Student: The target is an archaeal DUF59 domain-containing protein, possibly just one domain of it: MSTRSYAKLQRQVAEVFANWQDPHGRGSLNENGDLKGIEISESGQIRMAINPAHPHCPCCLIDFRDLRTTLLKNKRINSVEINIIGIPANNRWANAINE

The starting nanobody, numbered sequentially, is: EVQLQASGGGLVQAGGSLRLSCAASGRISGIGATAWFRQAPGKEREFVTAIGTSDGRTSYTDSVKGRFTISRDNAKNTVYLEMNSLKPEDTAVYYCATGLNFFLDSVPSERNYVYWGQGTQVTVSS

Here is the predicted structure of the unmutated complex.
């Protein structure tokens, strides 16, 4: 995509994160430290690494799946992959989120 | 919204030191990277250094390795650039910037940074 469209996409994603409140009241994704890495490609592919603060909480799993679904509403976003790190059940979480 | 304020520039003699500060208003902790870029008169803006917001990993352009140190104070929401052994070639306007993408070893591109400070002038006399 163009330089202007790519900058706009990045700002739009940043706004989603700034407003994405943690289910346990730990602030937004900008603040709570769960998001460990992100790649936003110029082709609209998003790859994220998340270390959940509550590795046994189903509400957090659902919250990350809702985040992925919300990001995919943006027409410039073609794919979202959320990789879970730093917990024993990370593969099971990733499979449930990325369905 | 994130607003960045770069400060700490000035005039120093070659071999001298300066510390630049990049203070953020709004919340940028836990996301992406913060970087310093610089633009010398008549040149394109170039990457200097970056620090990962969450993991603290650093990256430096070759010409500043061993002389410049980037660091972050999460309590003050501020990133610092310690510049030692300054050379006339370091004369530039220094800009701080933040972005969501962070590939510390491979993030020299301005396209990965979406919030920019106004810049602070660094002048190194011979």
């Amino acid at each position: 995509m163009s330089t202007r469209s790519y900058a706009k996409l990045q700002r739009q994603v940043a706004e989603v994160f700034a407003n994405w409140q943690d289910p346990h009241g730990r602030g937004s994704l900008n603040e709570n430290g769960d998001l460990k890495g992100i790649e936003i490609s110029e082709s609209g592919q998003i790859r994220m690494a998340i270390n959940p603060a509550h590795p046994h909480c189903p509400c957090c799993l659902i919250d990350f799946r809702d985040l992925r679904t919300t990001l995919l509403k943006n027409k410039r976003i073609n794919s979202v992959e959320i990789n879970i790190i730093g917990i024993p059940a990370n593969n099971r979480w990733a499979n449930a989120i990325n369905e | 919204e994130v607003q960045l304020q770069a400060s700490g520039g000035g005039l120093v003699q070659a071999g001298g030191s300066l510390r630049l500060s990049c203070a953020a208003s709004g919340r940028i902790s836990g996301i992406g990277a913060t970087a310093w870029f610089r633009q010398a008169p008549g040149k394109e803006r170039e990457f200097v250094t970056a620090i990962g917001t969450s993991d603290g990993r650093t990256s430096y352009t070759d010409s500043v390795k061993g002389r410049f140190t980037i660091s972050r104070d999460n309590a003050k929401n501020t990133v610092y650039l310690e510049m030692n052994s300054l050379k006339p070639e370091d004369t530039a306007v220094y800009y701080c910037a933040t972005g969501l993408n962070f590939f510390l070893d491979s993030v020299p591109s301005e396209r990965n940074y979406v919030y920019w400070g106004q810049g602070t002038q660094v002048t190194v006399s011979s």

Tutor: All structures and effects on binding described here come from a prediction model, not from laboratory measurement.

Student: What does F103H/R111Y do?

Tutor: This mutant is expected to be a weaker binder. In the parent sequence, CDR3's Phe103 rests against target Glu39, while Arg111 lies along target Thr3 and Tyr6 and forms a salt bridge with Glu42. Tyrosine lacks the charge for that bridge, but the model cannot place the mutant reliably, so either replacement could be responsible.

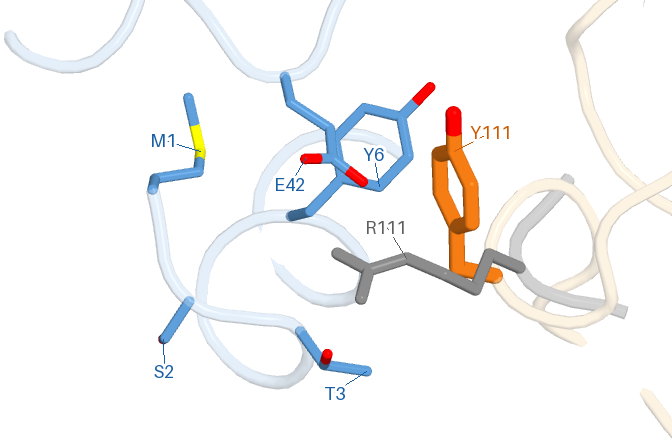
R111Y near target Thr3, Tyr6 and Glu42, with the old side chain gray, the new one orange and target residues blue. Dashes in these pictures mark polar contacts in a single prediction; the text follows the consensus of the predictions, so the two can differ.

Student: How about R111S/V114G/Y115H?

Tutor: By the model, it is less likely to bind, and its position is uncertain. Serine gives up Arg111's reach and charge, and glycine removes the CDR3 side chain that sits against target Gln10 and Arg11. Both losses plausibly matter more than changing Tyr115, which only grazes target Ala14.

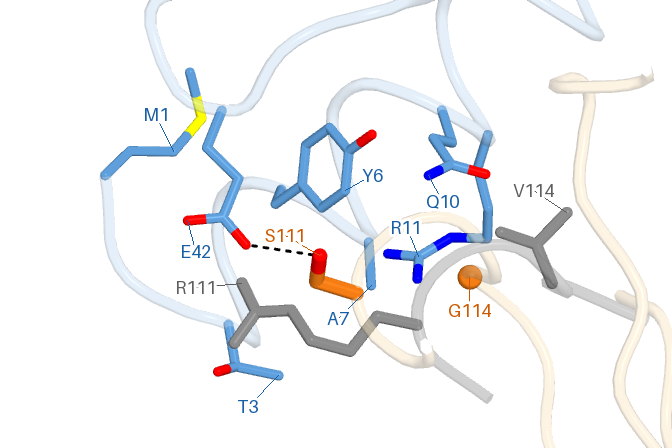
R111S and V114G beside target Tyr6, Gln10, Arg11 and Glu42.

Student: And G30T/F102W?

Tutor: That is expected to be a stronger binder, and it becomes the parent sequence. In CDR1, Gly30 hardly meets the target, whereas Thr30 hydrogen-bonds to the backbone of target Asn30 and leans on Glu31. In CDR3, Phe102's contact with target Gly37 gives way to a backbone hydrogen bond between Trp102 and target Ile38. Binder Arg27 also switches its salt bridge from target Glu31 to Glu15. Either replacement may supply the gain.

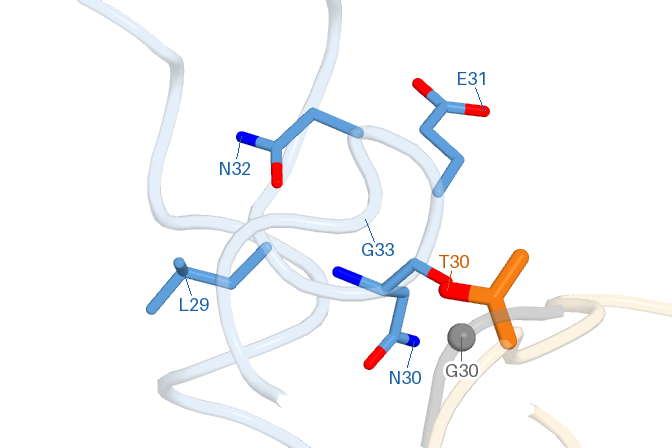
G30T beside target Asn30 and Glu31.

Student: What happens with I28N/L100V/Y115L?

Tutor: The model makes it much less likely to bind. CDR3's Leu100 covers a hydrophobic patch of target Val13, Ala14 and Phe17. The shorter valine contacts target Gln10, Ile38 and Ile40 instead, and binder Thr30 loses its hydrogen bonds to target Asn30. Leaving the patch may be the main cost, since binder positions 28 and 115 have little contact to lose.

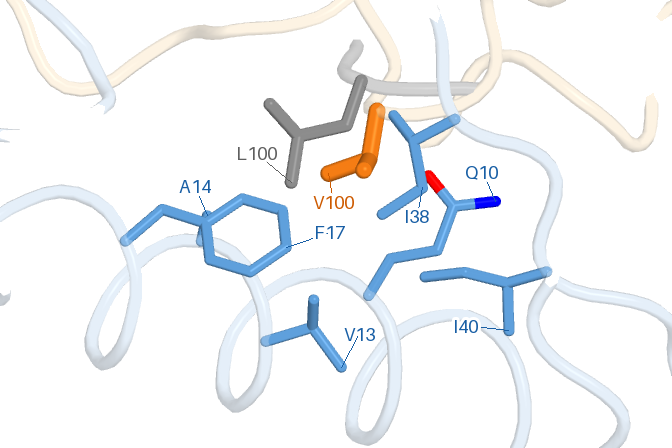
L100V among target Gln10, Val13, Phe17, Ile38 and Ile40.

Student: What about L100W/Y115Q?

Tutor: A much weaker binder is expected, with no dependable placement. Tryptophan is hydrophobic but may be too bulky for Leu100's space against target Val13, Ala14 and Phe17. The loss of binder Tyr115, which brushes target Arg11, could also contribute.

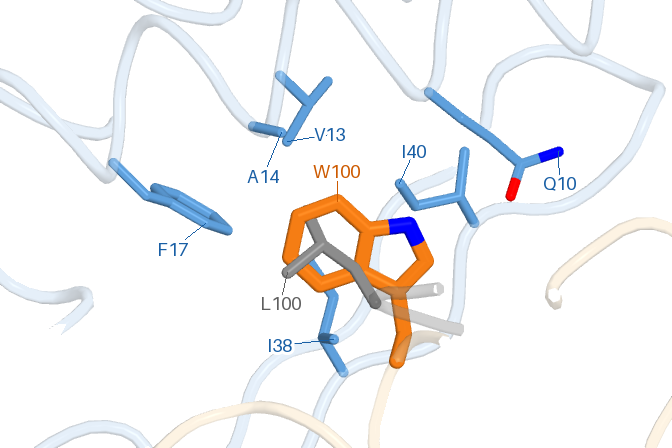
L100W near target Val13, Ala14 and Phe17.

Student: How does T30L/F103Y/Y115I compare?

Tutor: It is less likely to bind, according to the model. Tyr103 keeps phenylalanine's contacts across the target strands, at Gly37 to Glu39, Arg47 and Ala49, and adds a hydrogen bond to target Asn83. But binder Leu30 loses threonine's bonds to target Asn30, and binder Arg111 lifts off target Thr3 and Tyr6. Those losses may outweigh the new bond.

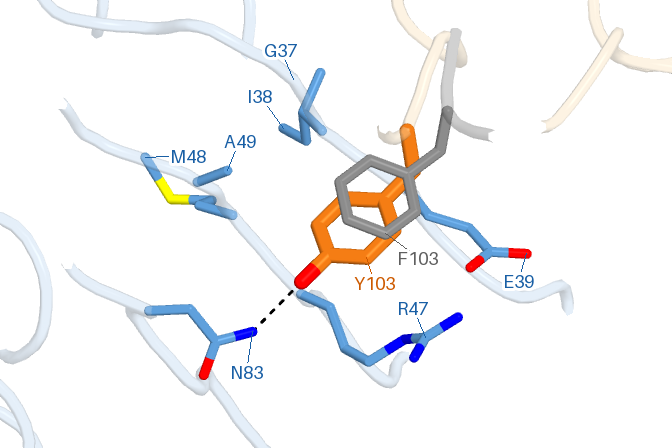
F103Y with target Glu39, Arg47, Ala49 and Asn83.

Student: And I28M/R111T?

Tutor: Expect a weaker binder. Met28, like isoleucine, only skims target Asn30. Thr111 keeps the contact with target Tyr6 and the backbone hydrogen bond to Gln10, but loses target Thr3 and the salt bridge to Glu42. This suggests that arginine's long, charged side chain is valuable here.

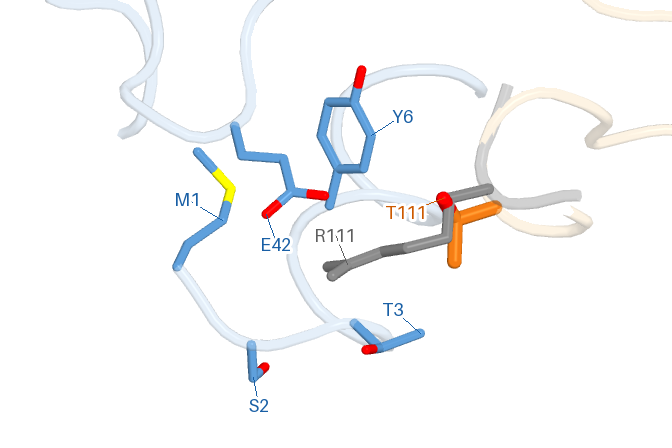
R111T near target Thr3, Tyr6 and Glu42.

Student: What comes of T30I/I31F/L100G?

Tutor: This mutant is far less likely to bind, by the model, which finds no reliable arrangement for it. Glycine removes Leu100's hydrophobic side chain, phenylalanine adds bulk where binder Ile31 meets target Phe17 and Leu35, and Ile30 lacks threonine's hydroxyl. Any of these could contribute.

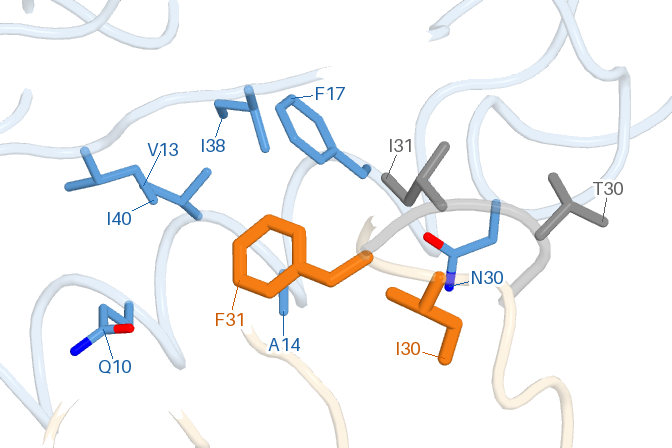
I31F and T30I, with the mutant laid onto the earlier pose, near target Phe17, Asn30 and Ile38.

Student: What does S54N/N101D give?

Tutor: It is expected to be a much weaker binder and cannot be placed with confidence. CDR3's Asn101 hydrogen-bonds to target Tyr6 and the backbone of Ile40. Aspartate cannot donate a side-chain hydrogen bond and brings negative charge near target Glu39, which may explain the drop. CDR2's Ser54 only grazes target Leu35 and Lys36, though its replacement could matter too.

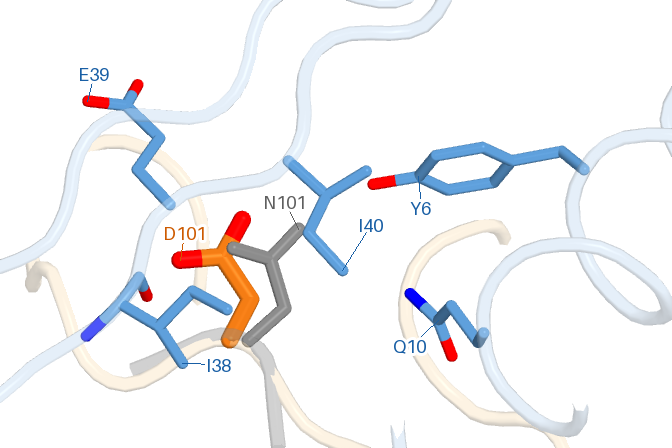
N101D near target Tyr6, Glu39 and Ile40.

Student: And T30S/P108R?

Tutor: The model finds it about as likely to bind, so the parent sequence stays. Ser30 keeps the hydrogen bonds to target Asn30, suggesting that threonine's methyl is dispensable. Neither proline nor arginine at binder position 108 has a lasting target contact.

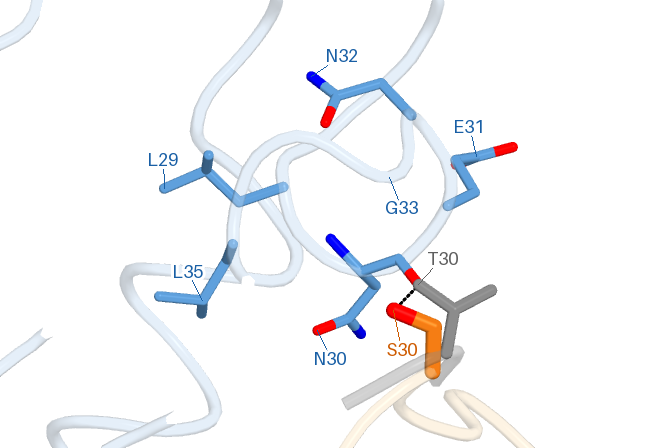
T30S beside target Asn30 and Glu31.

Student: How does N101S/F103M fare?

Tutor: It is expected to be a far weaker binder, with no trustworthy pose. Serine may be too short to reach target Tyr6 and Ile40 as Asn101 does, and flexible methionine lacks the flat ring that Phe103 lays across the target strands. Their effects cannot be separated.

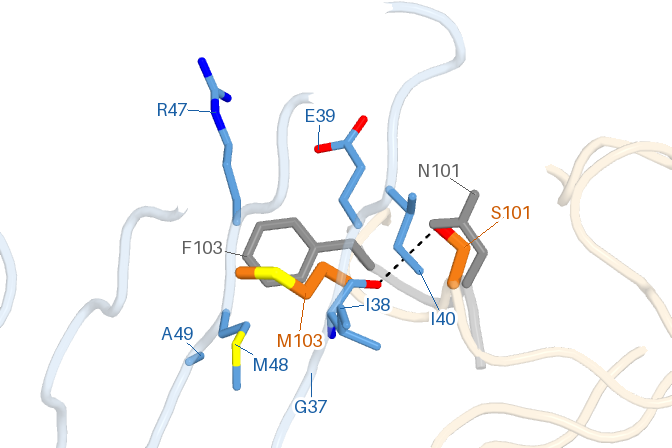
F103M and N101S near target Gly37, Glu39, Ile40 and Arg47.

Student: What about L104E/V114I?

Tutor: By the model, this one is more likely to bind, and both replacements enter the parent sequence. Ile114 stays against target Gln10 and Arg11 and adds a hydrogen bond from its backbone to Arg11. Binder Ile31 moves from target Phe17 toward Lys36 and Ile38. Position 104 has no steady contact either way, so a better fit at 114 is a plausible but unproven explanation.

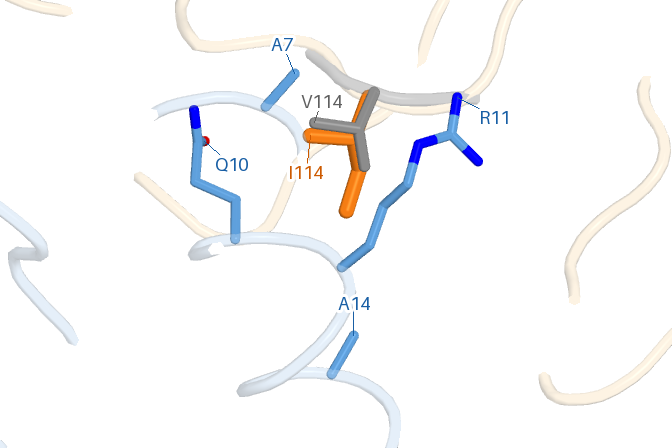
V114I beside target Ala7, Gln10 and Arg11.

Student: And I31Q/L100R?

Tutor: A much weaker binder is expected, and its placement is unresolved. Ile31 lies along target Leu35 to Ile38, and Leu100 covers target Val13, Ala14 and Phe17. Polar and charged side chains probably suit these largely nonpolar surfaces poorly.

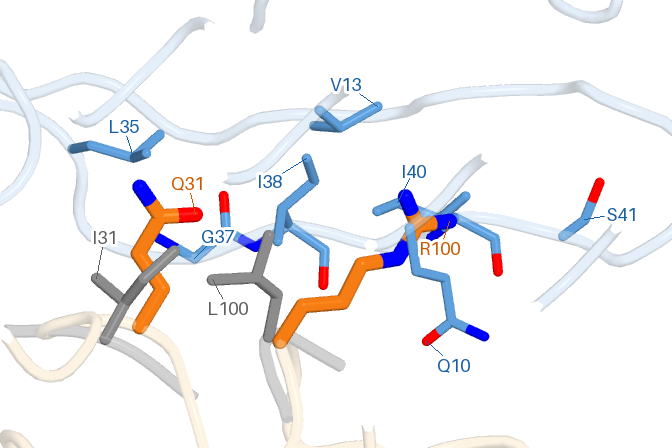
L100R and I31Q, with the mutant laid onto the earlier pose, near target Val13, Leu35 and Ile38.

Student: What happens with T30S/S109R?

Tutor: The mutant is expected to be a stronger binder and takes over as the parent sequence. Ser30 again preserves the bonds to target Asn30, and binder Arg27 gains a hydrogen bond to the backbone of target Ala18. Where CDR3's Ser109 has no steady contact, arginine just reaches target Glu42. Charge attraction may help, especially as the earlier mutant with T30S shows no gain, but the contact is light.

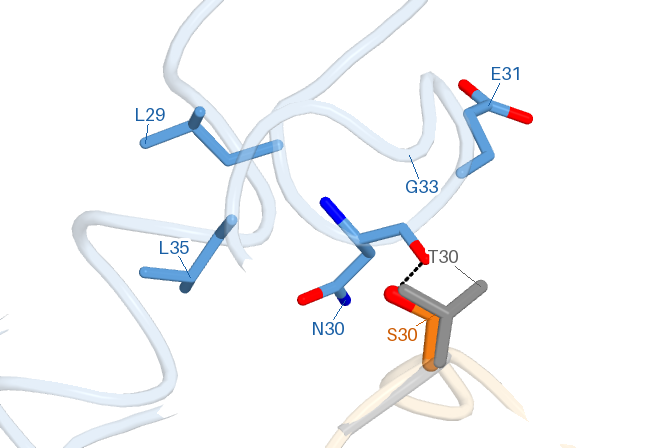
T30S near target Asn30, Glu31 and Leu35.

Student: How about R57S/N101P?

Tutor: The model rates it much less likely to bind. Pro101 gives up asparagine's bonds to target Tyr6 and Ile40, instead touching target Leu35 and pairing with the backbone of Ile38. The nanobody shifts, and its Ser30 loses its bonds to target Asn30. CDR2's position 57 has no stable contact before or after, so proline is the likelier cause.

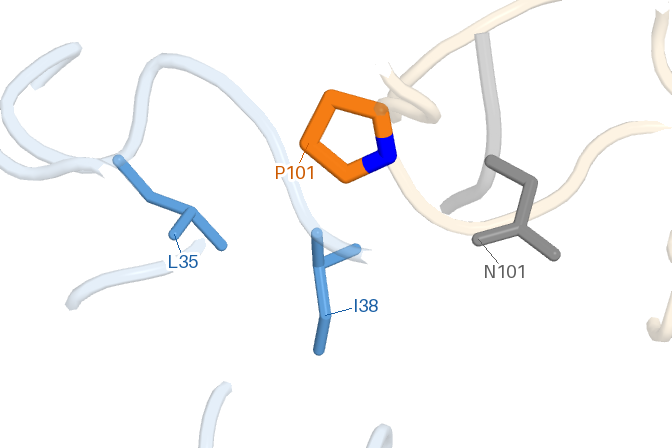
N101P near target Leu35 and Ile38, with the old binder laid onto the new pose.

Student: And S54Q/N101F?

Tutor: This is expected to be a much weaker binder. Phe101 trades asparagine's hydrogen bonds for contacts with target Val13, Ala14, Phe17, Ile38 and Ile40, while Gln54 only brushes the target loop around Glu31. Binder Arg27 loses its hold on target Ala18, Asn19 and Asn30. The ring may be competing for the patch that binder Leu100 occupies in the parent sequence.

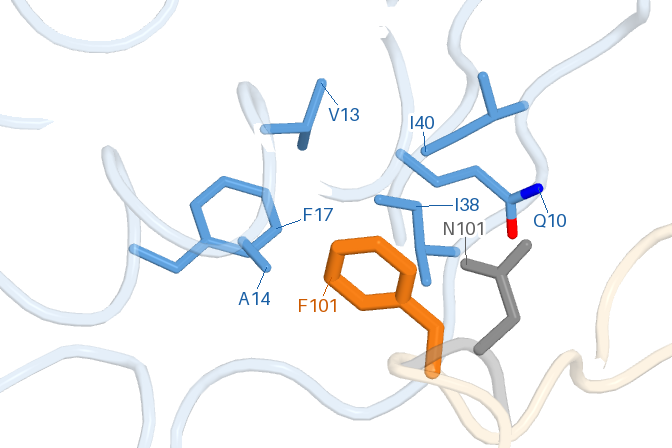
N101F among target Val13, Phe17, Ile38 and Ile40, with the old binder laid onto the new pose.

Student: What does I28T/N101R/E104L do?

Tutor: It is more likely to bind, by the model, and becomes the parent sequence, with leucine restored at 104. The nanobody shifts, and Arg101 exchanges asparagine's bonds for hydrogen bonds to the backbones of target Lys36 and Ile38. Binder Ser54 now rests on target Glu31. Proline also pairs with Ile38, so arginine's additional hold on Lys36 may be the difference. Thr28 and Leu104 have no steady contacts, but could act indirectly.

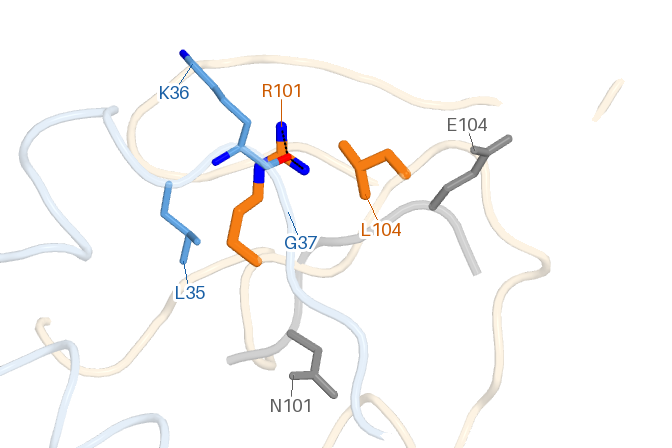
N101R and E104L, with target Leu35, Lys36 and Gly37 drawn and the old binder laid onto the new pose.

Student: What about G32I/R111N?

Tutor: Expect a far weaker binder. Asn111 still hydrogen-bonds to target Glu42, but the salt bridge is gone. In CDR1, Gly32 barely meets the target, whereas isoleucine presses on target Ala14 and Phe17. Binder Leu100 loses Phe17, and Arg101 loses its bond to target Lys36. Crowding and lost charge may both contribute.

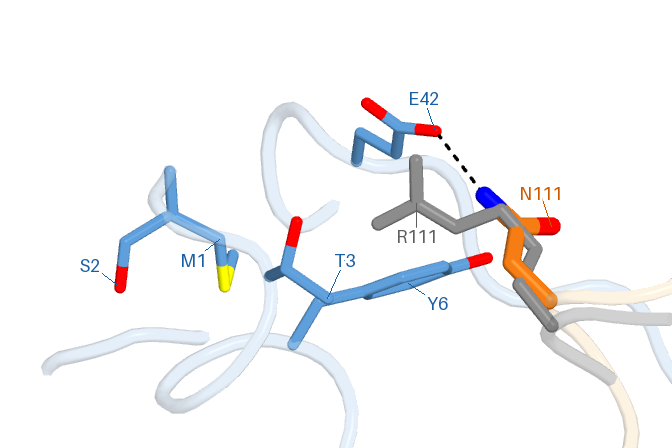
R111N near target Tyr6 and Glu42.

Student: And D55T/I114S?

Tutor: By the model, it is much less likely to bind, and no convincing pose emerges. Small, polar serine probably cannot replace Ile114's packing against target Ala7, Gln10 and Arg11. CDR2's Asp55 only grazes target Leu35 and Lys36, though losing its negative charge near that lysine may also count.

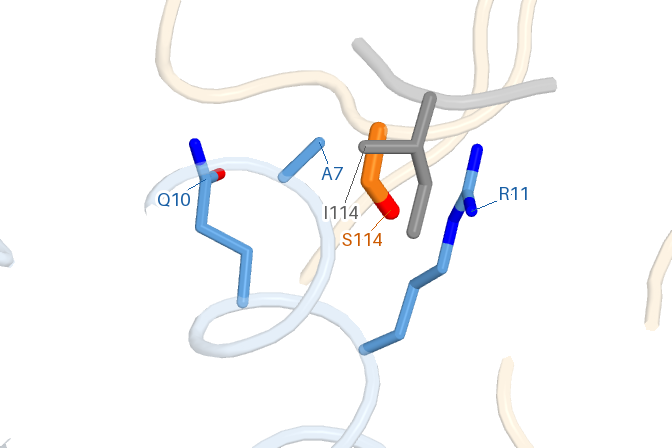
I114S beside target Ala7, Gln10 and Arg11.

Student: Which design comes out best overall?

Tutor: The one carrying I28T/G30S/N101R/F102W/S109R/V114I. It has a confidently modelled interface and is expected to be a much stronger binder than the starting nanobody.

Its sequence is: EVQLQASGGGLVQAGGSLRLSCAASGRTSSIGATAWFRQAPGKEREFVTAIGTSDGRTSYTDSVKGRFTISRDNAKNTVYLEMNSLKPEDTAVYYCATGLRWFLDSVPRERNYIYWGQGTQVTVSS

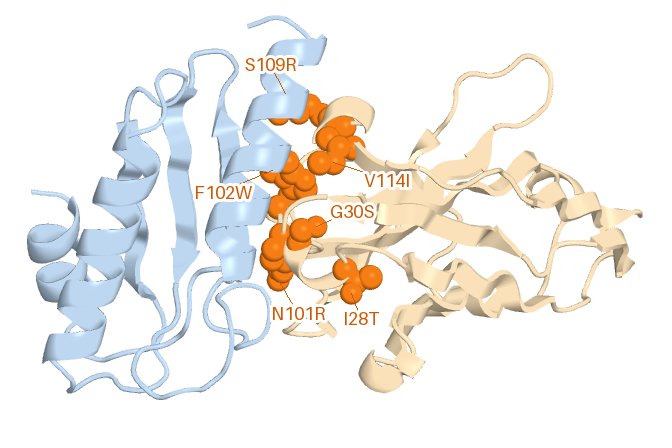
The whole final complex, with the target pale blue, the binder pale orange and side chains that differ from the start as orange spheres.

Student: So what does this target want from a binder?

Tutor: The predictions favor an interface carried mostly by CDR3, although every mutant combines replacements, so single-position preferences remain inferences. Position 100 suits a medium-sized hydrophobic side chain, leucine, against target Val13, Ala14 and Phe17. Arg101 reaches the backbone of target Lys36, and aromatic Trp102 and Phe103 cover the strand around target Ile38. Arg109 and Arg111 both form salt bridges with target Glu42, while a branched hydrophobic residue at 114 fits against target Ala7, Gln10 and Arg11.

In CDR1, the predictions favor Arg27 paired with target Glu15, a small hydroxyl-bearing residue at 30, isoleucine at 31 and glycine at 32. They argue against shrinking, enlarging or charging Leu100, putting an acid or a ring at 101, removing the charge at 111, or cutting 114 down to glycine or serine. Extra hydrophobic contact also seems best avoided where it displaces existing interactions.